Engineer: The target is cysteine dioxygenase from Alistipes: MKKTTLADNLPECSAAAAGFGDFFSGLLETTAAKTIDDALGQQIRAYVLGWLQTHPLTAFDDYSDTAYRRTYLGRCPATGWEAIVMSWKNGNRTSIHAHPQFAGYHIADGTFRLEIFEPAAGGAARLTESAVVEGPCAFFAVGAPGRFDNHIHRITCLSDTGHSLHVYSDDALRGEVYREE

The starting design is a 67-residue minibinder: MDYSKYEVKEVWELPGGWFVVEMEDKNGTIVQLVLSPEQDEKFYEEHKDYFKKYLGEDVEELEEELK

Predicted complex (target, then binder):
Amino acid sequence: MKKTTLADNLPECSAAAAGFGDFFSGLLETTAAKTIDDALGQQIRAYVLGWLQTHPLTAFDDYSDTAYRRTYLGRCPATGWEAIVMSWKNGNRTSIHAHPQFAGYHIADGTFRLEIFEPAAGGAARLTESAVVEGPCAFFAVGAPGRFDNHIHRITCLSDTGHSLHVYSDDALRGEVYREE
Amino acid sequence: MDYSKYEVKEVWELPGGWFVVEMEDKNGTIVQLVLSPEQDEKFYEEHKDYFKKYLGEDVEELEEELK
Repeated sequence: MKKTTLADNLPECSAAAAGFGDFFSGLLETTAAKTIDDALGQQIRAYVLGWLQTHPLTAFDDYSDTAYRRTYLGRCPATGWEAIVMSWKNGNRTSIHAHPQFAGYHIADGTFRLEIFEPAAGGAARLTESAVVEGPCAFFAVGAPGRFDNHIHRITCLSDTGHSLHVYSDDALRGEVYREE
Repeated sequence: MDYSKYEVKEVWELPGGWFVVEMEDKNGTIVQLVLSPEQDEKFYEEHKDYFKKYLGEDVEELEEELK
């Protein structure tokens, strides 16, 4: 069960988020009335990486020792598009989880282990790929509309700190969660 | 992390025993922590006075879910 209430643009954001006041509007323009496909994914990737060239994420530095921190930059109730900055300390790790139709991961800094899974029996998932990546870099996945079981992964921060900006076409916390086989 | 900067707004359970702690800073920015089952117990025990201060009845529900 999940419950989240967000505004599209937050004029009174935290000091770190305040520097991103125009970011979410630009994202919505990039995605407006477009089919969610690889071409759009490339446009979103280019937009976010371009923004990050002059807007580093290091000011999002109120880390948690126990869990990665999600800071919302915005969510559009009409379309479902959302953008979230994630702040990581060494050892912070996600669940093994899936996603709505679009998921984009824009690593600004830090070193991460990215693990890809396929579904297995009984609500489990089986590891199929593992890679270590260092930012800046970005990846995206396009899956089936109206589903929350697209593209199963787990992310672990390996550096002392790390930051990523995530873009989703719907509420990412609705993603299916799996146990490891 | 300085939890005095935030007000806990909601806590809820995800599949697999994971939890979301949703907070709001003084500027209205929404911040979330997503905790594993093991991290939930440690996190709650280390910060239970903070949670009791801001959640009231929801603290009892959270304590049951973390057991």

Where do they meet?

Analyst: The binder's third strand pairs with the target strand at Arg70 and Tyr72, while its N-terminal loop and first helix meet the target loop from Asp62 to Tyr68. Its first two strands reach the target's N-terminus and the area around Leu173. All structures and binding changes here are computed predictions, not laboratory measurements.

Engineer: What does L33K do?

Analyst: Binder Leu33, in the third strand, rests against target Arg69. Predicted affinity is much lower with lysine, so the starting design remains the parent sequence. The variant cannot be placed reliably, plausibly because a positive charge replaces a nonpolar surface beside an arginine.

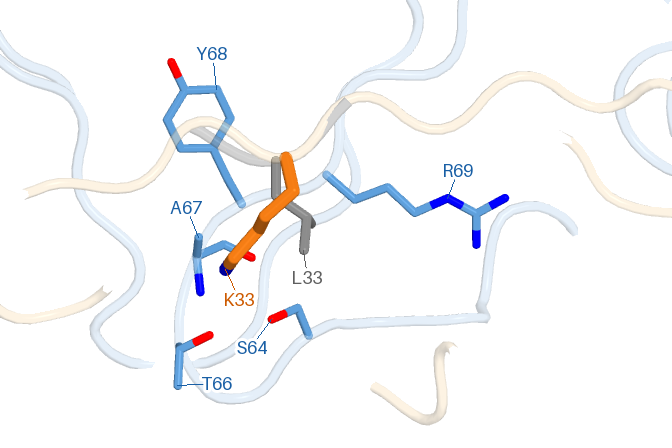
L33K is laid onto the parent's pose near target Ser64 and Thr66 to Arg69, with the old side chain gray, the new one orange and target residues blue. Here and below, any dashes link polar atoms that lie close in one sampled model; the text counts only contacts that most of the models share.

Engineer: And Y6K+N27L?

Analyst: Both sit in binder loops. Tyr6 hydrogen-bonds to target Asp62 and Arg69, and Asn27 to the backbone of target Cys13. The pair is predicted to weaken binding and is dropped. No dependable arrangement emerges. Losing those hydrogen bonds may be the cause, though either replacement could be responsible.

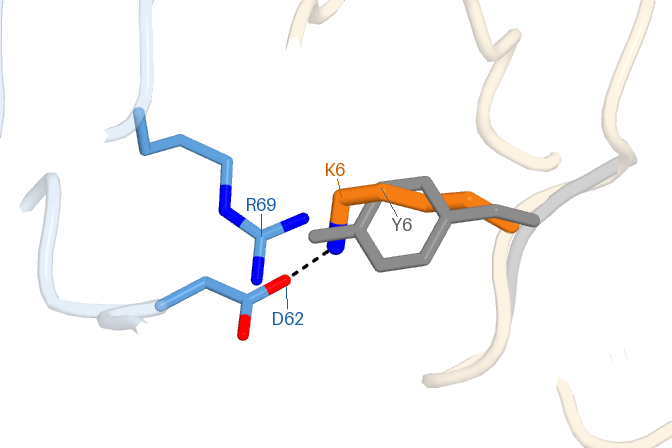
Y6K is shown with target Asp62 and Arg69.

Engineer: What about W12Y+L14I?

Analyst: In the binder's first strand, Trp12 lies against target Lys2 and Lys3, while Leu14 grazes target Met1 and Leu173. Predicted affinity increases, making this the parent sequence. The binder shifts, setting Tyr12 against target Leu6 and Ile14 against Leu173, while binder Leu35 leaves target Ala67. A closer fit to the two leucines may explain the joint gain.

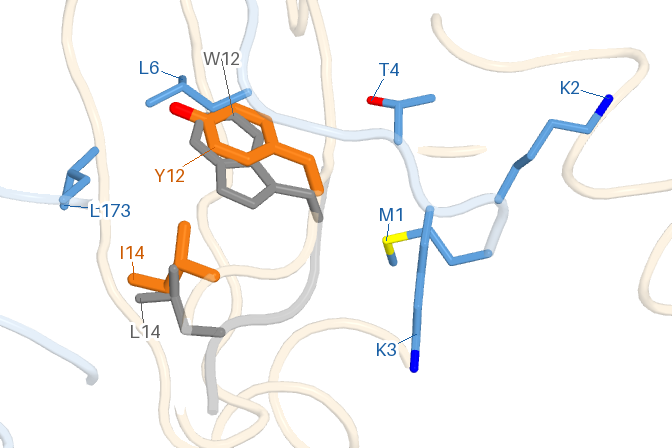
W12Y+L14I is shown with target Met1 to Thr4, Leu6 and Leu173.

Engineer: How does Y12W+V31S fare?

Analyst: Binder Tyr12 touches target Leu6, and Val31, in the third strand, touches target Arg69. This round is predicted to diminish binding greatly and is discarded. Trp12 meets target Thr4 and Asn9, and Ser31 hydrogen-bonds to Arg69, but the binder's first two residues lose their bonds to target Asp62 and Tyr63. That loosening may outweigh the new contacts.

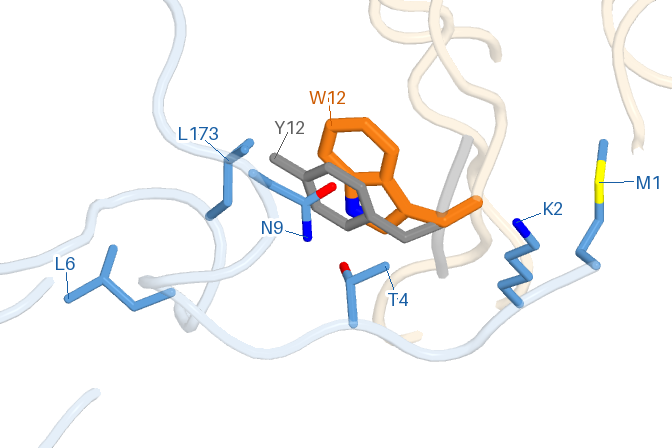
Y12W appears with target residues including Thr4, Leu6 and Asn9.

Engineer: What happens with Q39M?

Analyst: Gln39, in the binder's first helix, touches target Thr66 and hydrogen-bonds to its backbone. Predicted affinity decreases, so glutamine stays. Methionine keeps the touch but cannot supply that bond, a likely reason for the loss. Binder contacts with target Thr4 and Leu173 also drop away.

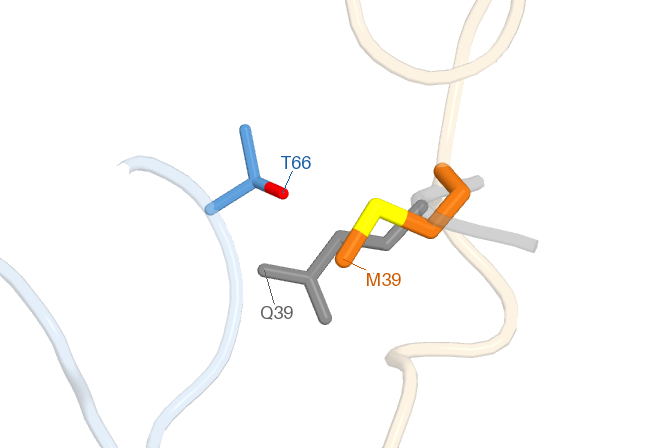
Q39M is shown beside target Thr66.

Engineer: And D2E+K5E+D58Y?

Analyst: In the binder's opening loop, Asp2 bonds through its backbone to target Asp62, and Lys5 forms a salt bridge with it. Asp58, in the second helix, has no lasting contact. Predicted affinity is far lower, and the parent sequence stands. The complex is too uncertain to read, but repulsion between Glu5 and Asp62 is one reasonable suspect.

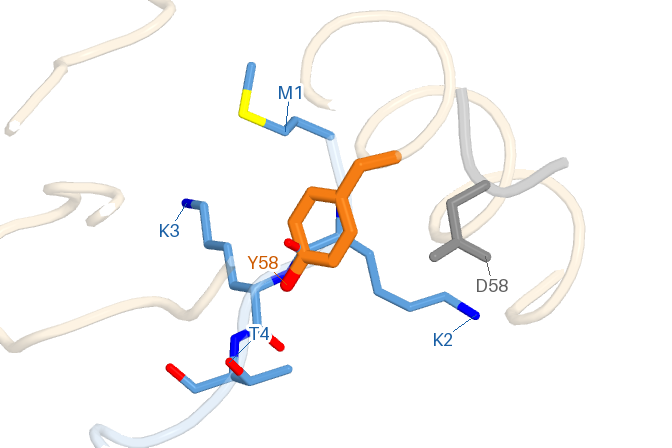
D58Y is laid onto the parent's pose near target Met1 to Thr4.

Engineer: What does D40L do?

Analyst: Asp40, in the binder's first helix, only brushes target Met1. The replacement is predicted to boost binding greatly and joins the parent sequence. Leu40 makes no persistent target contact, and binder Glu10 loses a hydrogen bond to target Thr4, so contacts do not explain the gain. Leucine favors helices more than aspartate does and may steady the binder itself.

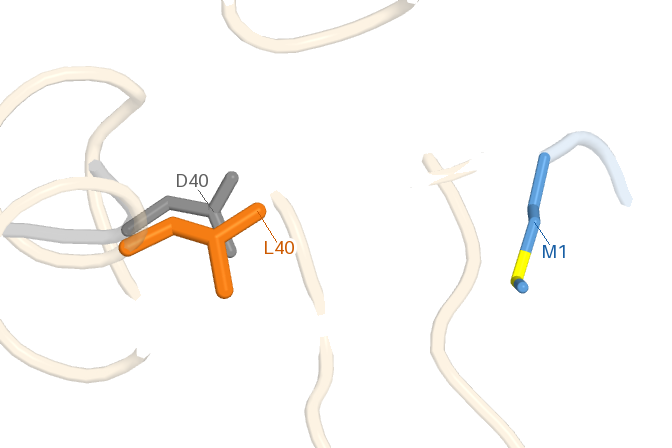
D40L is shown with target Met1.

Engineer: How about E10K+V20A+P37K?

Analyst: Binder Glu10, in the first strand, forms a salt bridge with target Lys3. Val20, in the second, touches target Leu173, and Pro37, in the first helix, has no regular partner. Predicted affinity is higher, and all three carry forward. Neither lysine holds a target contact, Ala20 only skims Leu173, and binder Val34 leaves target Tyr68. These contacts offer no explanation, and no single replacement can take the credit.

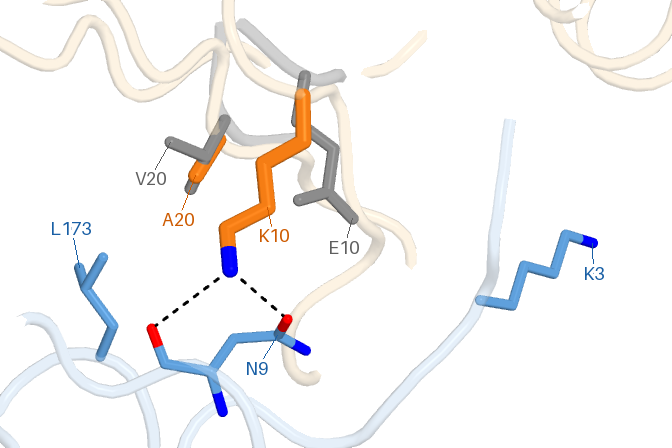
E10K+V20A appears with target Lys3, Asn9 and Leu173.

Engineer: What comes of V31D+E61F?

Analyst: Binder Val31 lies against target Arg69, while Glu61, in the second helix, has no stable contact. The pair is predicted to weaken binding and is set aside. Yet Asp31 gains a salt bridge with Arg69 and a hydrogen bond to target Thr71, and Phe61 meets target Thr4. Both polar replacements at position 31 accompany losses, suggesting that valine's nonpolar, strand-favoring shape matters, though neither is tested alone.

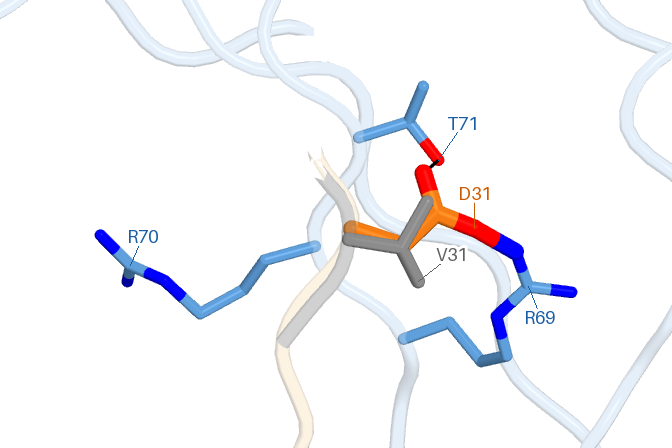
V31D is shown with target Arg69, Arg70 and Thr71.

Engineer: And L40M?

Analyst: Binder Leu40 has no lasting target partner. Predicted affinity is essentially unchanged, so leucine stays. Met40 also stays clear, while binder Val34 regains target Tyr68. Both side chains are nonpolar and suit helices, which fits a role within the binder.

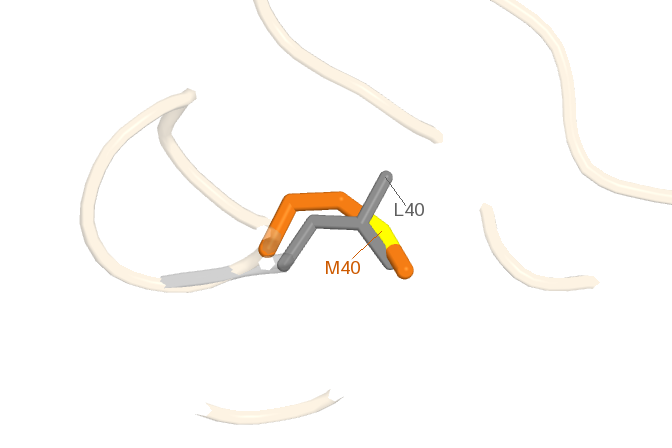
L40M is shown with no target residue close enough to draw.

Engineer: What about E22Y+L33A?

Analyst: Glu22, in the binder's second strand, makes no consistent contact, while Leu33 rests on target Ser64 and Arg69. Predicted affinity decreases sharply, and neither replacement is kept. Tyr22 bonds to the backbone of target Asn9, but Ala33 merely grazes target Tyr68, and other binder contacts with Asp62, Thr66 and Arg69 vanish. Together with L33K, this suggests that position 33 needs nonpolar bulk.

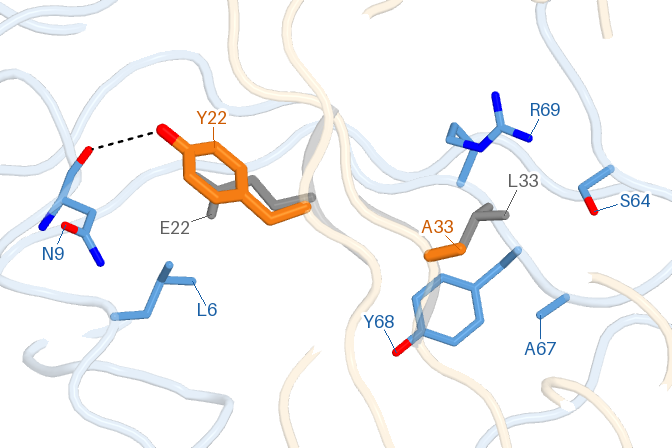
E22Y+L33A appears with target residues including Asn9, Ser64, Tyr68 and Arg69.

Engineer: How does D2N+Y12M fare?

Analyst: Binder Asp2 bonds through its backbone to target Asp62, and Tyr12 touches target Leu6. Predicted binding holds about level, leaving the parent sequence in place. Asn2 keeps the bond, which needs no particular side chain. Met12 meets target Asn9, and binder Val34 regains target Tyr68, so an aromatic ring at position 12 seems dispensable.

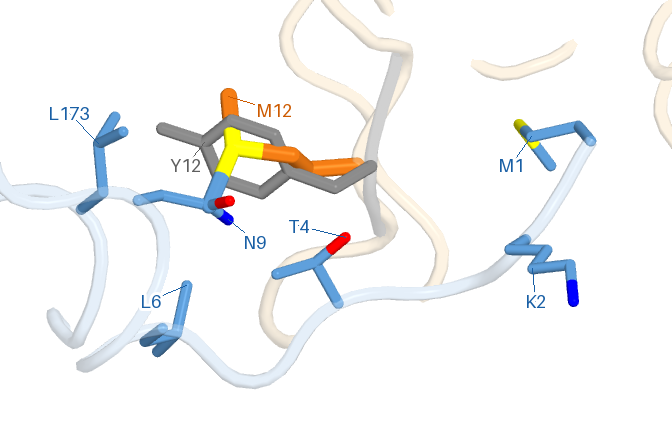
Y12M is shown with target residues including Leu6 and Asn9.

Engineer: And K10D+E65L?

Analyst: Binder Lys10 has no settled contact, and Glu65, in the second helix, touches target Met1. Predicted affinity is about the same, so the pair is not adopted. Asp10 hydrogen-bonds to target Thr4 and binder Tyr12 reaches target Lys3, while Leu65 leaves Met1. These exchanges may cancel or simply matter little.

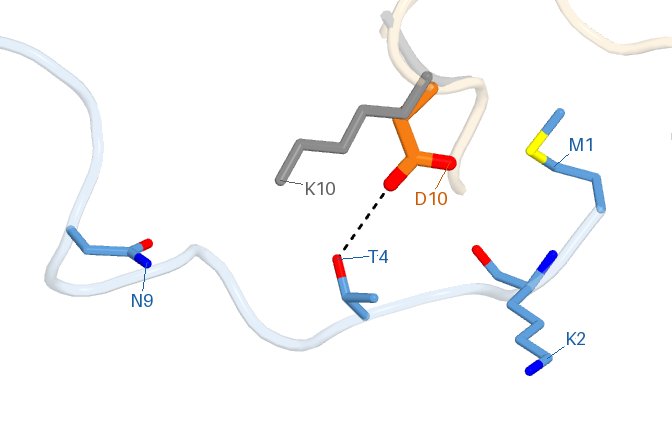
K10D appears with target Met1, Lys2, Thr4 and Asn9.

Engineer: What does E13P do?

Analyst: Glu13, in the binder's first strand, does not steadily engage the target. There is no appreciable change in predicted affinity, and glutamate stays. Pro13 finds no partner either. Proline often disrupts strands, but this position apparently accommodates it.

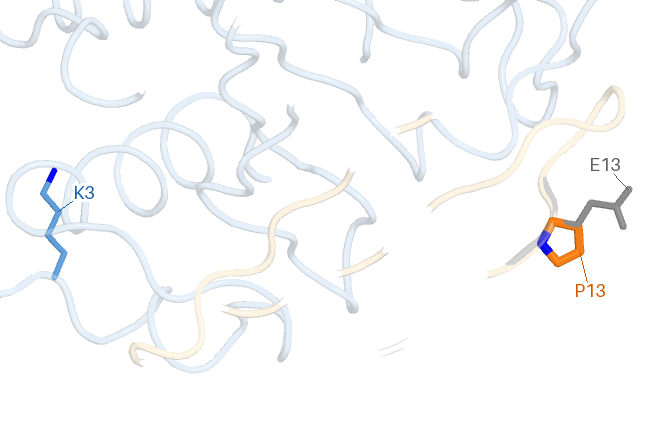
E13P is shown near target Lys3.

Engineer: What happens with I30V+Q32V?

Analyst: In the binder's third strand, Ile30 pairs backbones with target Tyr72, and Gln32 with target Arg70. Both touch Tyr72, and Gln32 makes a further hydrogen bond to Arg70. This round is predicted to diminish binding severely and is rejected. The strand pairing rearranges, with Val30 bonding to target Tyr68 and Arg70, and Val32 to Arg70 and Tyr72. Binder Lys5 loses target Asp62, and binder Phe43 loses target Thr66. The original side chains probably help set an alignment that keeps those contacts within reach.

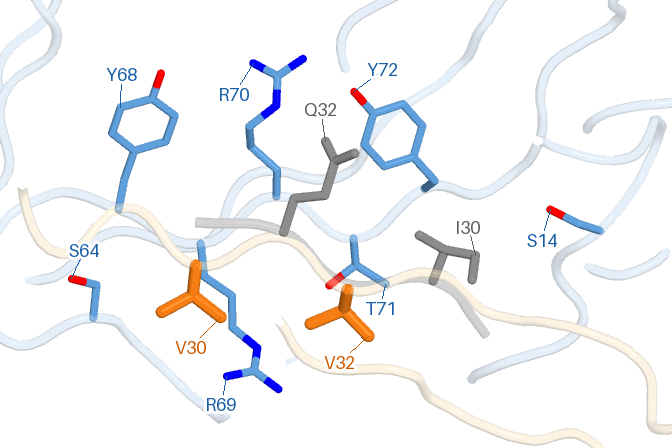
I30V+Q32V appears with target Ser14, Ser64 and Tyr68 to Tyr72.

Engineer: Which design comes out best overall?

Analyst: The one carrying E10K+W12Y+L14I+V20A+P37K+D40L, with a confidently modelled interface and much higher predicted affinity than the start: MDYSKYEVKKVYEIPGGWFAVEMEDKNGTIVQLVLSKEQLEKFYEEHKDYFKKYLGEDVEELEEELK

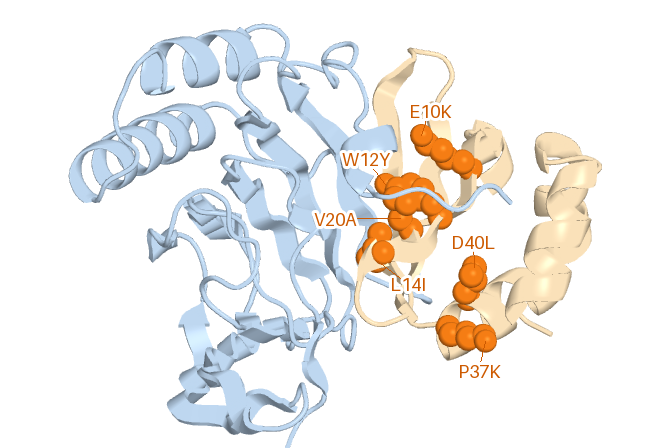
The final complex shows the target in pale blue and the binder in pale orange, with side chains that differ from the start as orange spheres.

Engineer: What does this target want from a binder?

Analyst: The predictions favor a strand paired with target Arg70 and Tyr72 through binder Ile30 and Gln32, with nonpolar Val31 and bulky Leu33 against target Arg69. Around it, they favor polar partners for the target loop: binder Lys5 and Tyr6 for Asp62, and Gln39 for the Thr66 backbone. Hydrophobic side chains appear to suit binder positions 12 and 14, near target Leu6 and Leu173. Position 40 does better with leucine or methionine than with aspartate, even without steady target contact.

They disfavor charge or lost bulk at position 33 and losing the hydrogen bond at 39. Combined replacements also argue against polar residues at 31, added acid near target Asp62, and valines at both 30 and 32. A new hydrogen bond or salt bridge does not by itself ensure higher predicted affinity.